Q: What surface does this 72-residue minibinder cover on its target, an Actinomycetes Zn-ribbon domain-containing OB-fold protein?

The target: MSQSDFLPPERPGTAPYWDATRSRRLLLQRCRACGQLIHHPREACPHCLAQDFVWEESTGRGSVHAVSVHHRPFEVMTTQDCPYVVAFVDLDDGVRFLSDIVGPDRETAAVGDRVRLVWKPVAGGCHLPLFELDR

The starting binder: HHFAYELSKEELQKALRYAKYYLEAQGEDFEDYELVDAYGFFNGVVALLFYNKKDGSEKLLVFPIEDEDDNQ

Modelled complex:
């Protein structure tokens, strides 16, 4: 799927996240009750069930926790951007973040590699938070 | 297209079936794996992070989930 066609979904509690991406800011939720940092915005804390959050801006820096390299497009993703590199990133902020690793050397990504946040424009003036190897 | 979302129970069960078939086809025992994290992408793809209890490693598996068109 072309990333330029992506329209941010209307999901409960996600508006501040997407609004921040217009200015290339990655927001994470912090539960004020238990102090846990959460990515994948929610209405209630998955750890303690409280509904009391603040938004914190991520540094956008991290390391590869797990990575998968795909040399063929999935049927629903019929693009020419192979290989696709899907990764869980351990953000320095203290939460695991699922995204893509992009850039010319992306297929060499390995566990422990440093990554930095980059931004891809999408519909509605928003941007996708993606990562590049930081070497 | 790479915004992650929490999987429904139905989506998760389908993804776990794909993971089981894939791992067993590779000669592995699915019971050696414990699910650590799972997310969907809005383009119909899911990502599963597994912990292997046998060797302590982690494995990221990524699968397409078919469209909701009737697939009878």
């Amino acid at each position: 799927m072309s990333q330029s066609d992506f329209l941010p979904p209307e999901r409960p509690g996600t508006a501040p996240y997407w609004d921040a991406t217009r200015s290339r800011r990655l927001l994470l939720q912090r539960c004020r009750a238990c102090g846990q940092l959460i990515h994948h915005p929610r209405e209630a804390c998955p750890h303690c069930l409280a509904q009391d959050f603040v938004w914190e801006e991520s540094t956008g820096r991290g390391s590869v926790h797990a990575v998968s390299v795909h040399h063929r497009p999935f049927e629903v993703m019929t693009t020419q951007d192979c290989p696709y590199v899907v990764a869980f990133v351990d953000l320095d902020d203290g939460v695991r973040f699922l995204s893509d690793i992009v850039g010319p050397d992306r297929e060499t990504a390995a566990v422990g590699d440093r990554v930095r946040l980059v931004w891809k424009p999408v519909a509605g003036g928003c941007h996708l938070p993606l990562f590049e190897l930081d070497r | 297209h790479h915004f992650a979302y929490e999987l429904s129970k139905e989506e998760l069960q389908k993804a776990l079936r794909y993971a089981k078939y894939y791992l067993e086809a590779q000669g592995e025992d699915f019971e050696d794996y414990e699910l650590v994290d799972a997310y969907g992408f809005f383009n119909g793809v899911v990502a599963l992070l597994f912990y292997n209890k046998k060797d302590g490693s982690e494995k990221l598996l990524v699968f397409p989930i078919e469209d909701e068109d009737d697939n009878q």

A: It covers a largely hydrophobic strand face including the target's V86, F88 and L98, along with nearby loops and the helical Y17 and W18. The target's R42 and R96 add positive charge. Structures and effects alike are computed from a model of the interface, not measured.

Q: The starting binder is our first template, and mutations always refer to the binder. Its strand residue F41 rests on target V86 and L98, while L60 covers target A66, V67, S68, V86 and F88. What is the predicted effect of F41→Y/L60→A on binding?

A: Negative, strongly so. The model cannot place this mutant reliably. Alanine may leave a cavity, or tyrosine may bury an unpaired hydroxyl.

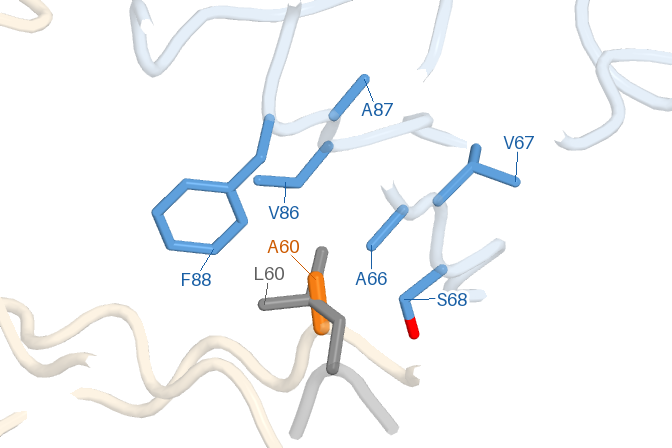
L60→A beside target A66, V67, S68, V86 and F88, with the old side chain gray, the new one orange and the target blue. Throughout, dashed lines are the polar contacts of just the one model drawn; the description keeps to bonds found in a majority of the models.

Q: Loop residue A4 makes a backbone hydrogen bond to target H40, and strand residue V45 touches target F74. Is A4→P/V45→L predicted to bind better?

A: Yes, better, and this becomes the template. P4 trades the hydrogen bond for contact with target L98, while L45 reaches both F74 and Y84. A few contacts elsewhere shift. A stiffer loop and a longer hydrophobic side chain could each help.

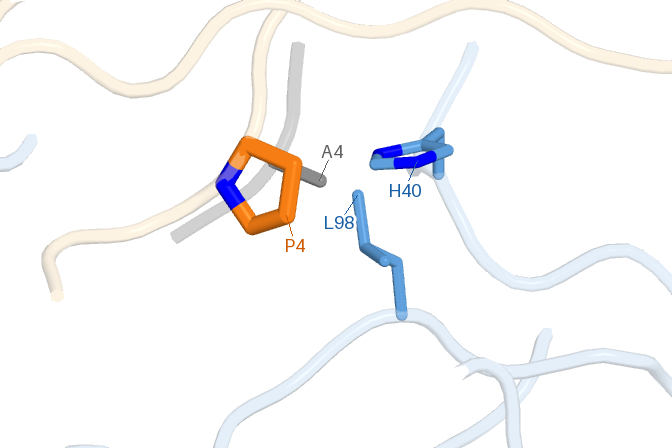
A4→P with target H40 and L98.

Q: P4 now meets target L98, and L45 meets F74 and Y84. Categorise P4→W/L45→S: is it expected to enhance affinity, reduce it or be neutral?

A: Affinity-reducing, by a wide predicted margin, with no dependable binding arrangement. Tryptophan may crowd the loop, and serine offers the target's aromatic rings little to lean on.

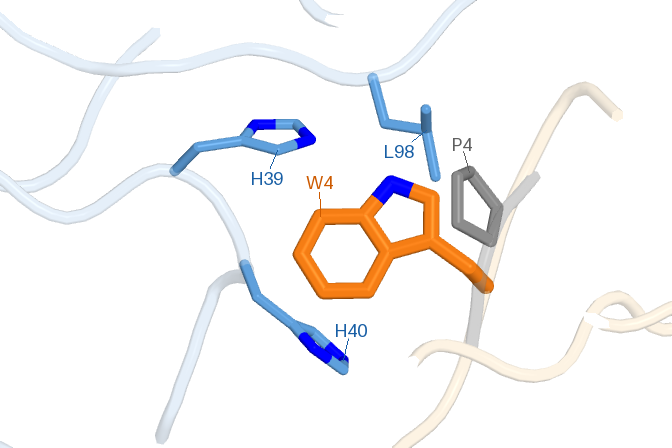
P4→W near target H39, H40 and L98.

Q: On the binder's third strand, E58 hydrogen-bonds to target H65, and L60 lies across A66, V67, S68 and F88. Does E58→T/L60→Y represent an improvement in predicted binding?

A: No, a large regression, and its placement is uncertain. Threonine may fall short of H65, while tyrosine may be too bulky for leucine's space.

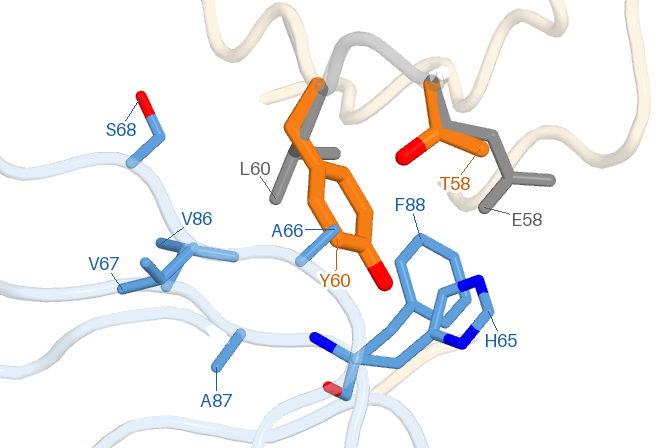
E58→T/L60→Y overlaid on the template's pose, near target H65, A66, S68 and F88.

Q: P4 touches target L98, and strand residue L49 touches target F88 and R96. Could P4→A/L49→H give a tighter modelled hold?

A: No, a far looser one, without a trustworthy pose. The starting binder docks with alanine at position 4, so suspicion falls on histidine, a more polar partner for F88. That remains an inference.

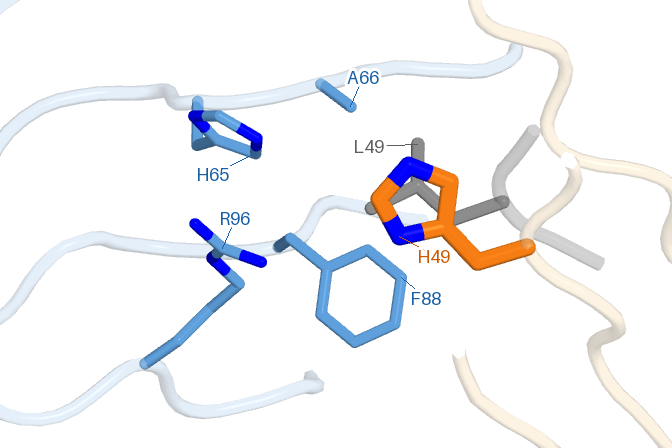
L49→H near target H65, A66, F88 and R96.

Q: P4 and F41 both contact target L98, and F41 also meets V86. In the model, does P4→S/F41→P tighten or loosen the complex?

A: It loosens it greatly, leaving no reliable docking. Proline lacks the backbone NH used in strand pairing, so it may distort the binder's sheet at position 41. Serine could also slacken the loop.

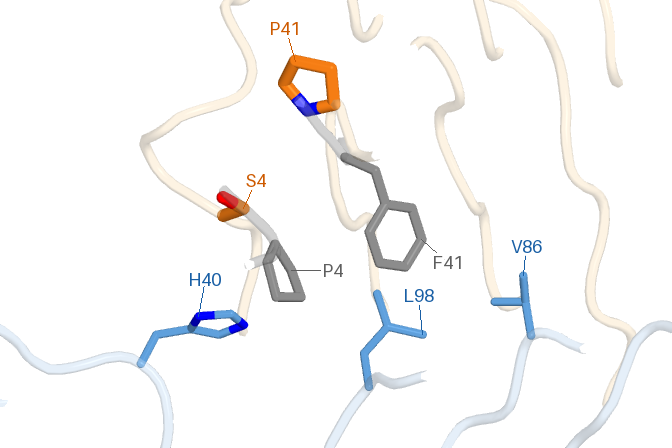
P4→S/F41→P overlaid on the template's pose, with target H40, V86 and L98.

Q: L45 sits against target F74 and Y84, and L60 against the patch from A66 to F88. What is the predicted effect of L45→Q/L60→R?

A: Negative, and severely. The model finds no convincing fit. Two leucines give way to polar or charged groups, which are probably costly to bury here.

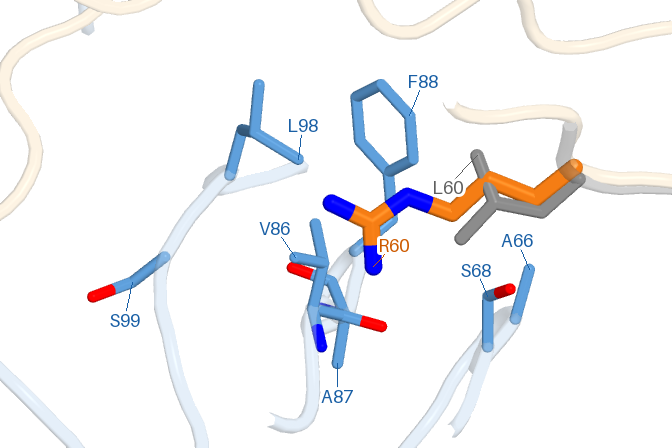
L60→R overlaid on the template's pose, near target A66, S68, V86, F88 and L98.

Q: Loop residue E6 forms a salt bridge with target R42, while strand residue G44 has no consistent contact. Does the model have E6→K/G44→K binding better?

A: No, much worse. K6 puts a positive charge beside R42, and K44 only grazes target F74 and E75. Turning attraction into repulsion is the likely cause, though losing glycine's backbone freedom may contribute.

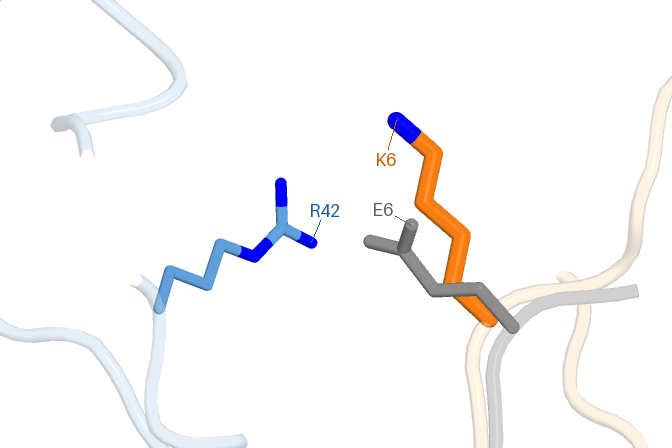
E6→K beside target R42.

Q: On the binder's first strand, V36 brushes target R96, and F41 covers V86 and L98. How would you categorise V36→R/F41→M for predicted affinity?

A: Affinity-neutral, so the template stays. R36 makes no lasting contact, and M41 keeps both of phenylalanine's partners. A flexible hydrophobic chain apparently serves as well as the ring.

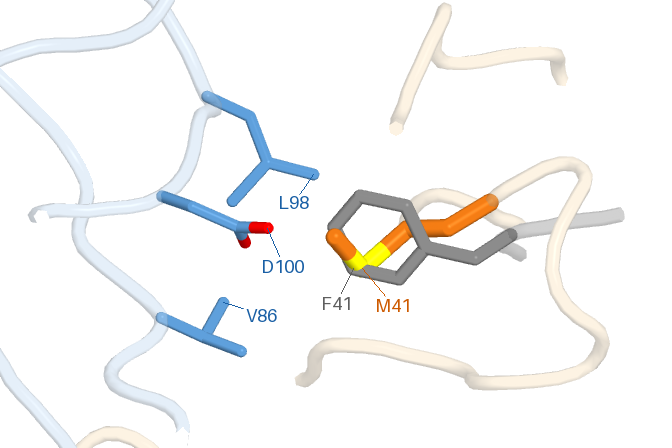
F41→M with target V86, L98 and D100.

Q: Near the binder's N-terminus, H2 just reaches target L128. Strand residue Y39 lies against target H40, F88 and L98. Is H2→T/Y39→A a predicted improvement?

A: No; modelled binding is neither better nor worse. T2 picks up target F6, while A39 retains only faint contact with H40 and L98. Either the tyrosine matters less than its contacts suggest, or threonine offsets its loss.

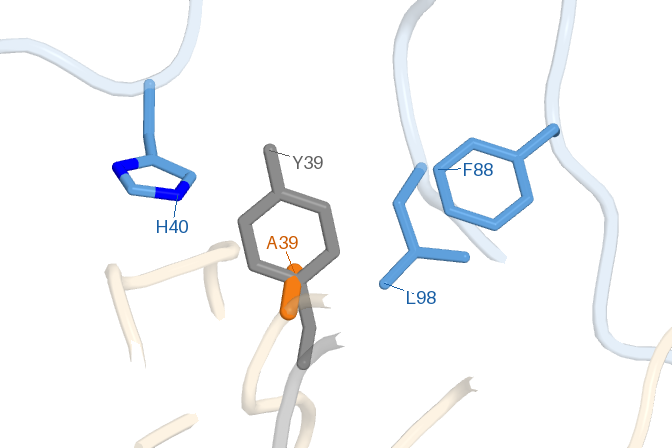
Y39→A with target H40, F88 and L98.

Q: Loop residue N43 skims target F74, and strand residue V62 nestles against target S68, H70 and V86. Could N43→I/V62→S tighten the predicted hold?

A: No, the hold is looser. I43 finds target M1, but S62 hardly reaches valine's partners. The smaller, polar side chain plausibly underfills this spot, although the pair doesn't isolate it.

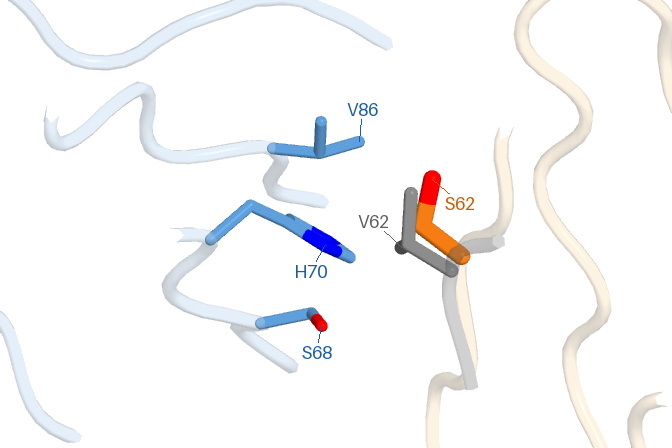
V62→S with target S68, H70 and V86.

Q: The terminal H1 contacts target D100, and L60 spans A66, V67, S68 and F88. Does H1→F/L60→V tighten or loosen the modelled complex?

A: It loosens it. F1 moves to target V102, K120 and L130, the binder's H2 takes over at D100, and V60 keeps leucine's partners. The contacts don't explain the loss, though valine may fill the space less snugly.

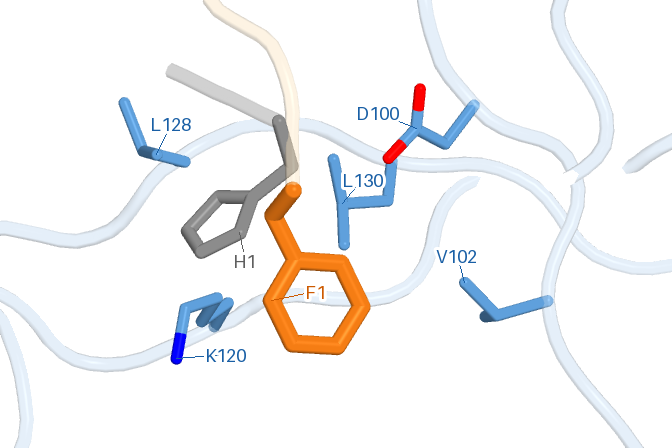
H1→F near target D100, V102, K120, L128 and L130.

Q: With P4 on target L98 and L60 on that same patch around F88, what does P4→T/L60→Y do to predicted binding?

A: Negative, heavily, with no settled pose. Both mutants carrying Y60 fare this way, which suggests the ring is too large, but each has a second mutation.

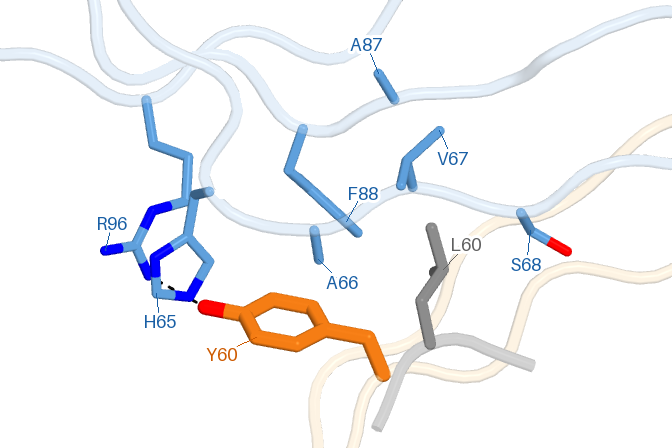
L60→Y near target H65, A66, V67, S68 and F88.

Q: Y39 contacts target H40, F88 and L98, and E58 hydrogen-bonds to target H65. Is Y39→K/E58→Y expected to bind better?

A: No, about the same. K39 keeps only L98, and Y58 leans on H65 without the hydrogen bond. Neither that bond nor the ring at position 39 seems essential.

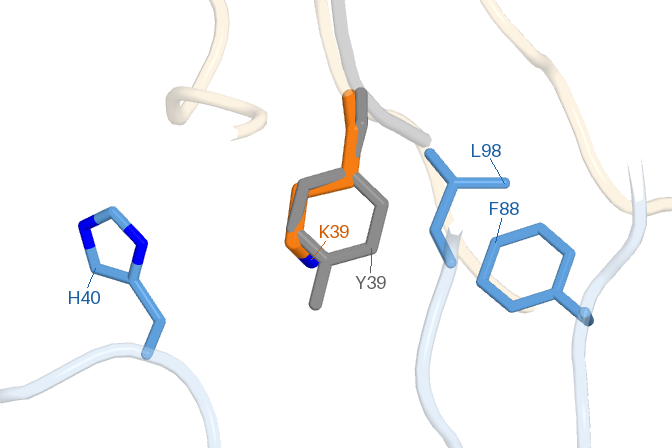
Y39→K with target H40, F88 and L98.

Q: H2 and N43 make only glancing contact, with target L128 and F74 respectively. Which predicted affinity category fits H2→L/N43→D?

A: Affinity-enhancing, and this is the new template. L2 settles against target Q3 and F6, and the binder's H1 gains a backbone hydrogen bond to Q3. D43 still only skims F74. Better anchoring of the N-terminus is a plausible reason, though aspartate may contribute too.

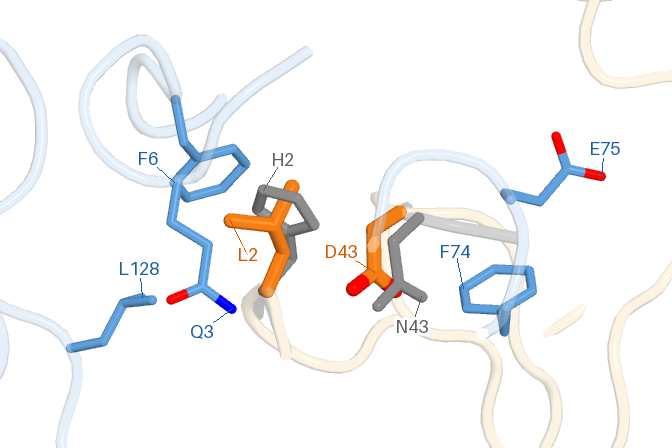
H2→L/N43→D with target Q3, F6, F74, E75 and L128.

Q: In this template, H1 hydrogen-bonds to target Q3 and D100 and touches M77 and Y84, while V36 brushes R96. Does H1→G/V36→E represent a predicted improvement?

A: Yes, an improvement, and both mutations carry forward. G1 makes backbone hydrogen bonds to target Y84 and D100, and E36 forms a salt bridge with R96. The added charge pair probably helps, and glycine may let the terminus tuck in closely.

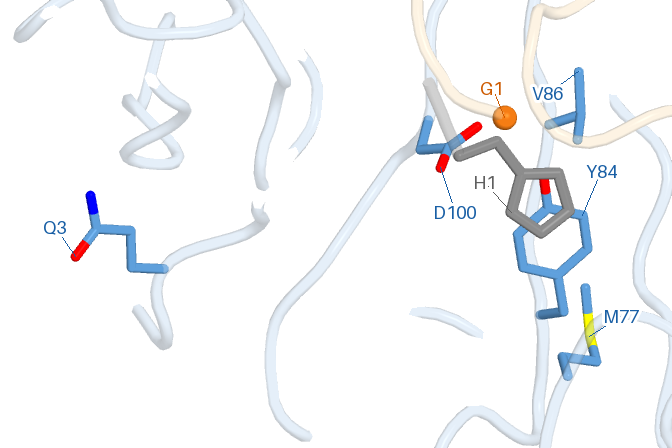
H1→G with target Q3, M77, Y84, V86 and D100.

Q: Helix residue K14 has no regular target contact. Strand residue D37 touches target F88 and forms a salt bridge with R96. Could K14→N/D37→E give a tighter computed hold?

A: No, the hold stays similar. N14 also stays clear of the target, and E37 preserves both interactions. Either acid seems able to reach R96.

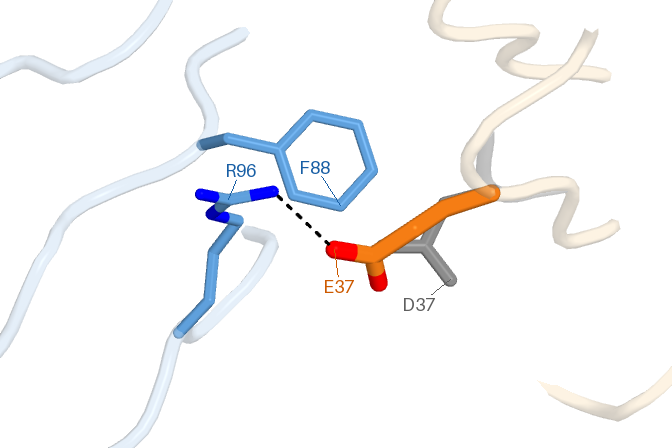
D37→E with target F88 and R96.

Q: Loop residue E28 makes no steady contact, and F41 still covers target V86 and L98. In the model, does E28→Y/F41→M tighten or loosen the complex?

A: Neither; it is essentially unchanged. Y28 stays out of the interface, and M41 again keeps both partners, suggesting that this site needs hydrophobic bulk more than aromaticity.

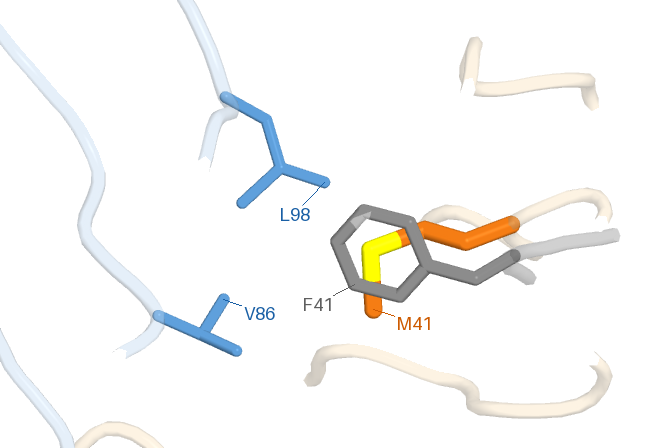
F41→M with target V86 and L98.

Q: Which design comes out best overall?

A: The template carrying H1→G/H2→L/A4→P/V36→E/N43→D/V45→L. Its predicted binding is far better than the starting binder's, and its interface is modelled with confidence.

Its sequence: GLFPYELSKEELQKALRYAKYYLEAQGEDFEDYELEDAYGFFDGLVALLFYNKKDGSEKLLVFPIEDEDDNQ

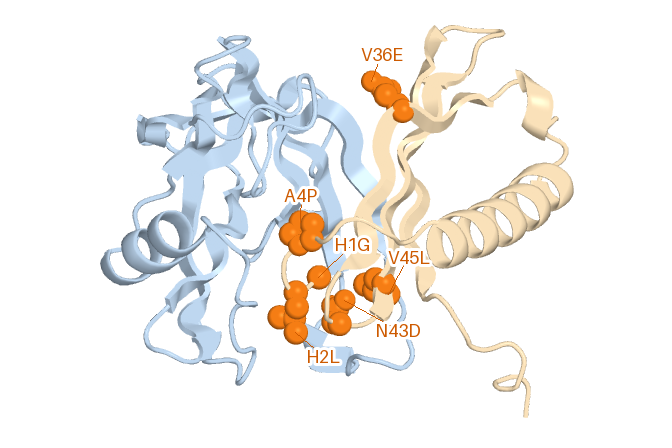
The final complex, with the target pale blue, the binder pale orange and side chains that differ from the start as orange spheres.

Q: What does this target want from a binder?

A: The predictions favor a hydrophobic strand face flanked by acids, though paired mutations leave individual credit uncertain. On the binder, that means phenylalanine or methionine at 41 for target V86 and L98, leucine at 45 for F74 and Y84, leucines at 49 and 60 around F88, and valine at 62 for H70 and V86. Acids at binder positions 6, 36 and 37 complement target R42 and R96.

At the binder's N-terminus, the predictions favor G1 for backbone hydrogen bonds, L2 against target F6, and P4 against target L98. The unmutated F3 covers target Y17 and W18. Binder positions 39 and 58 appear tolerant.

The changes to avoid, by these predictions, are polar groups in the hydrophobic face, proline within the strand at 41, a smaller or bulkier replacement for L60, and positive charge next to target R42.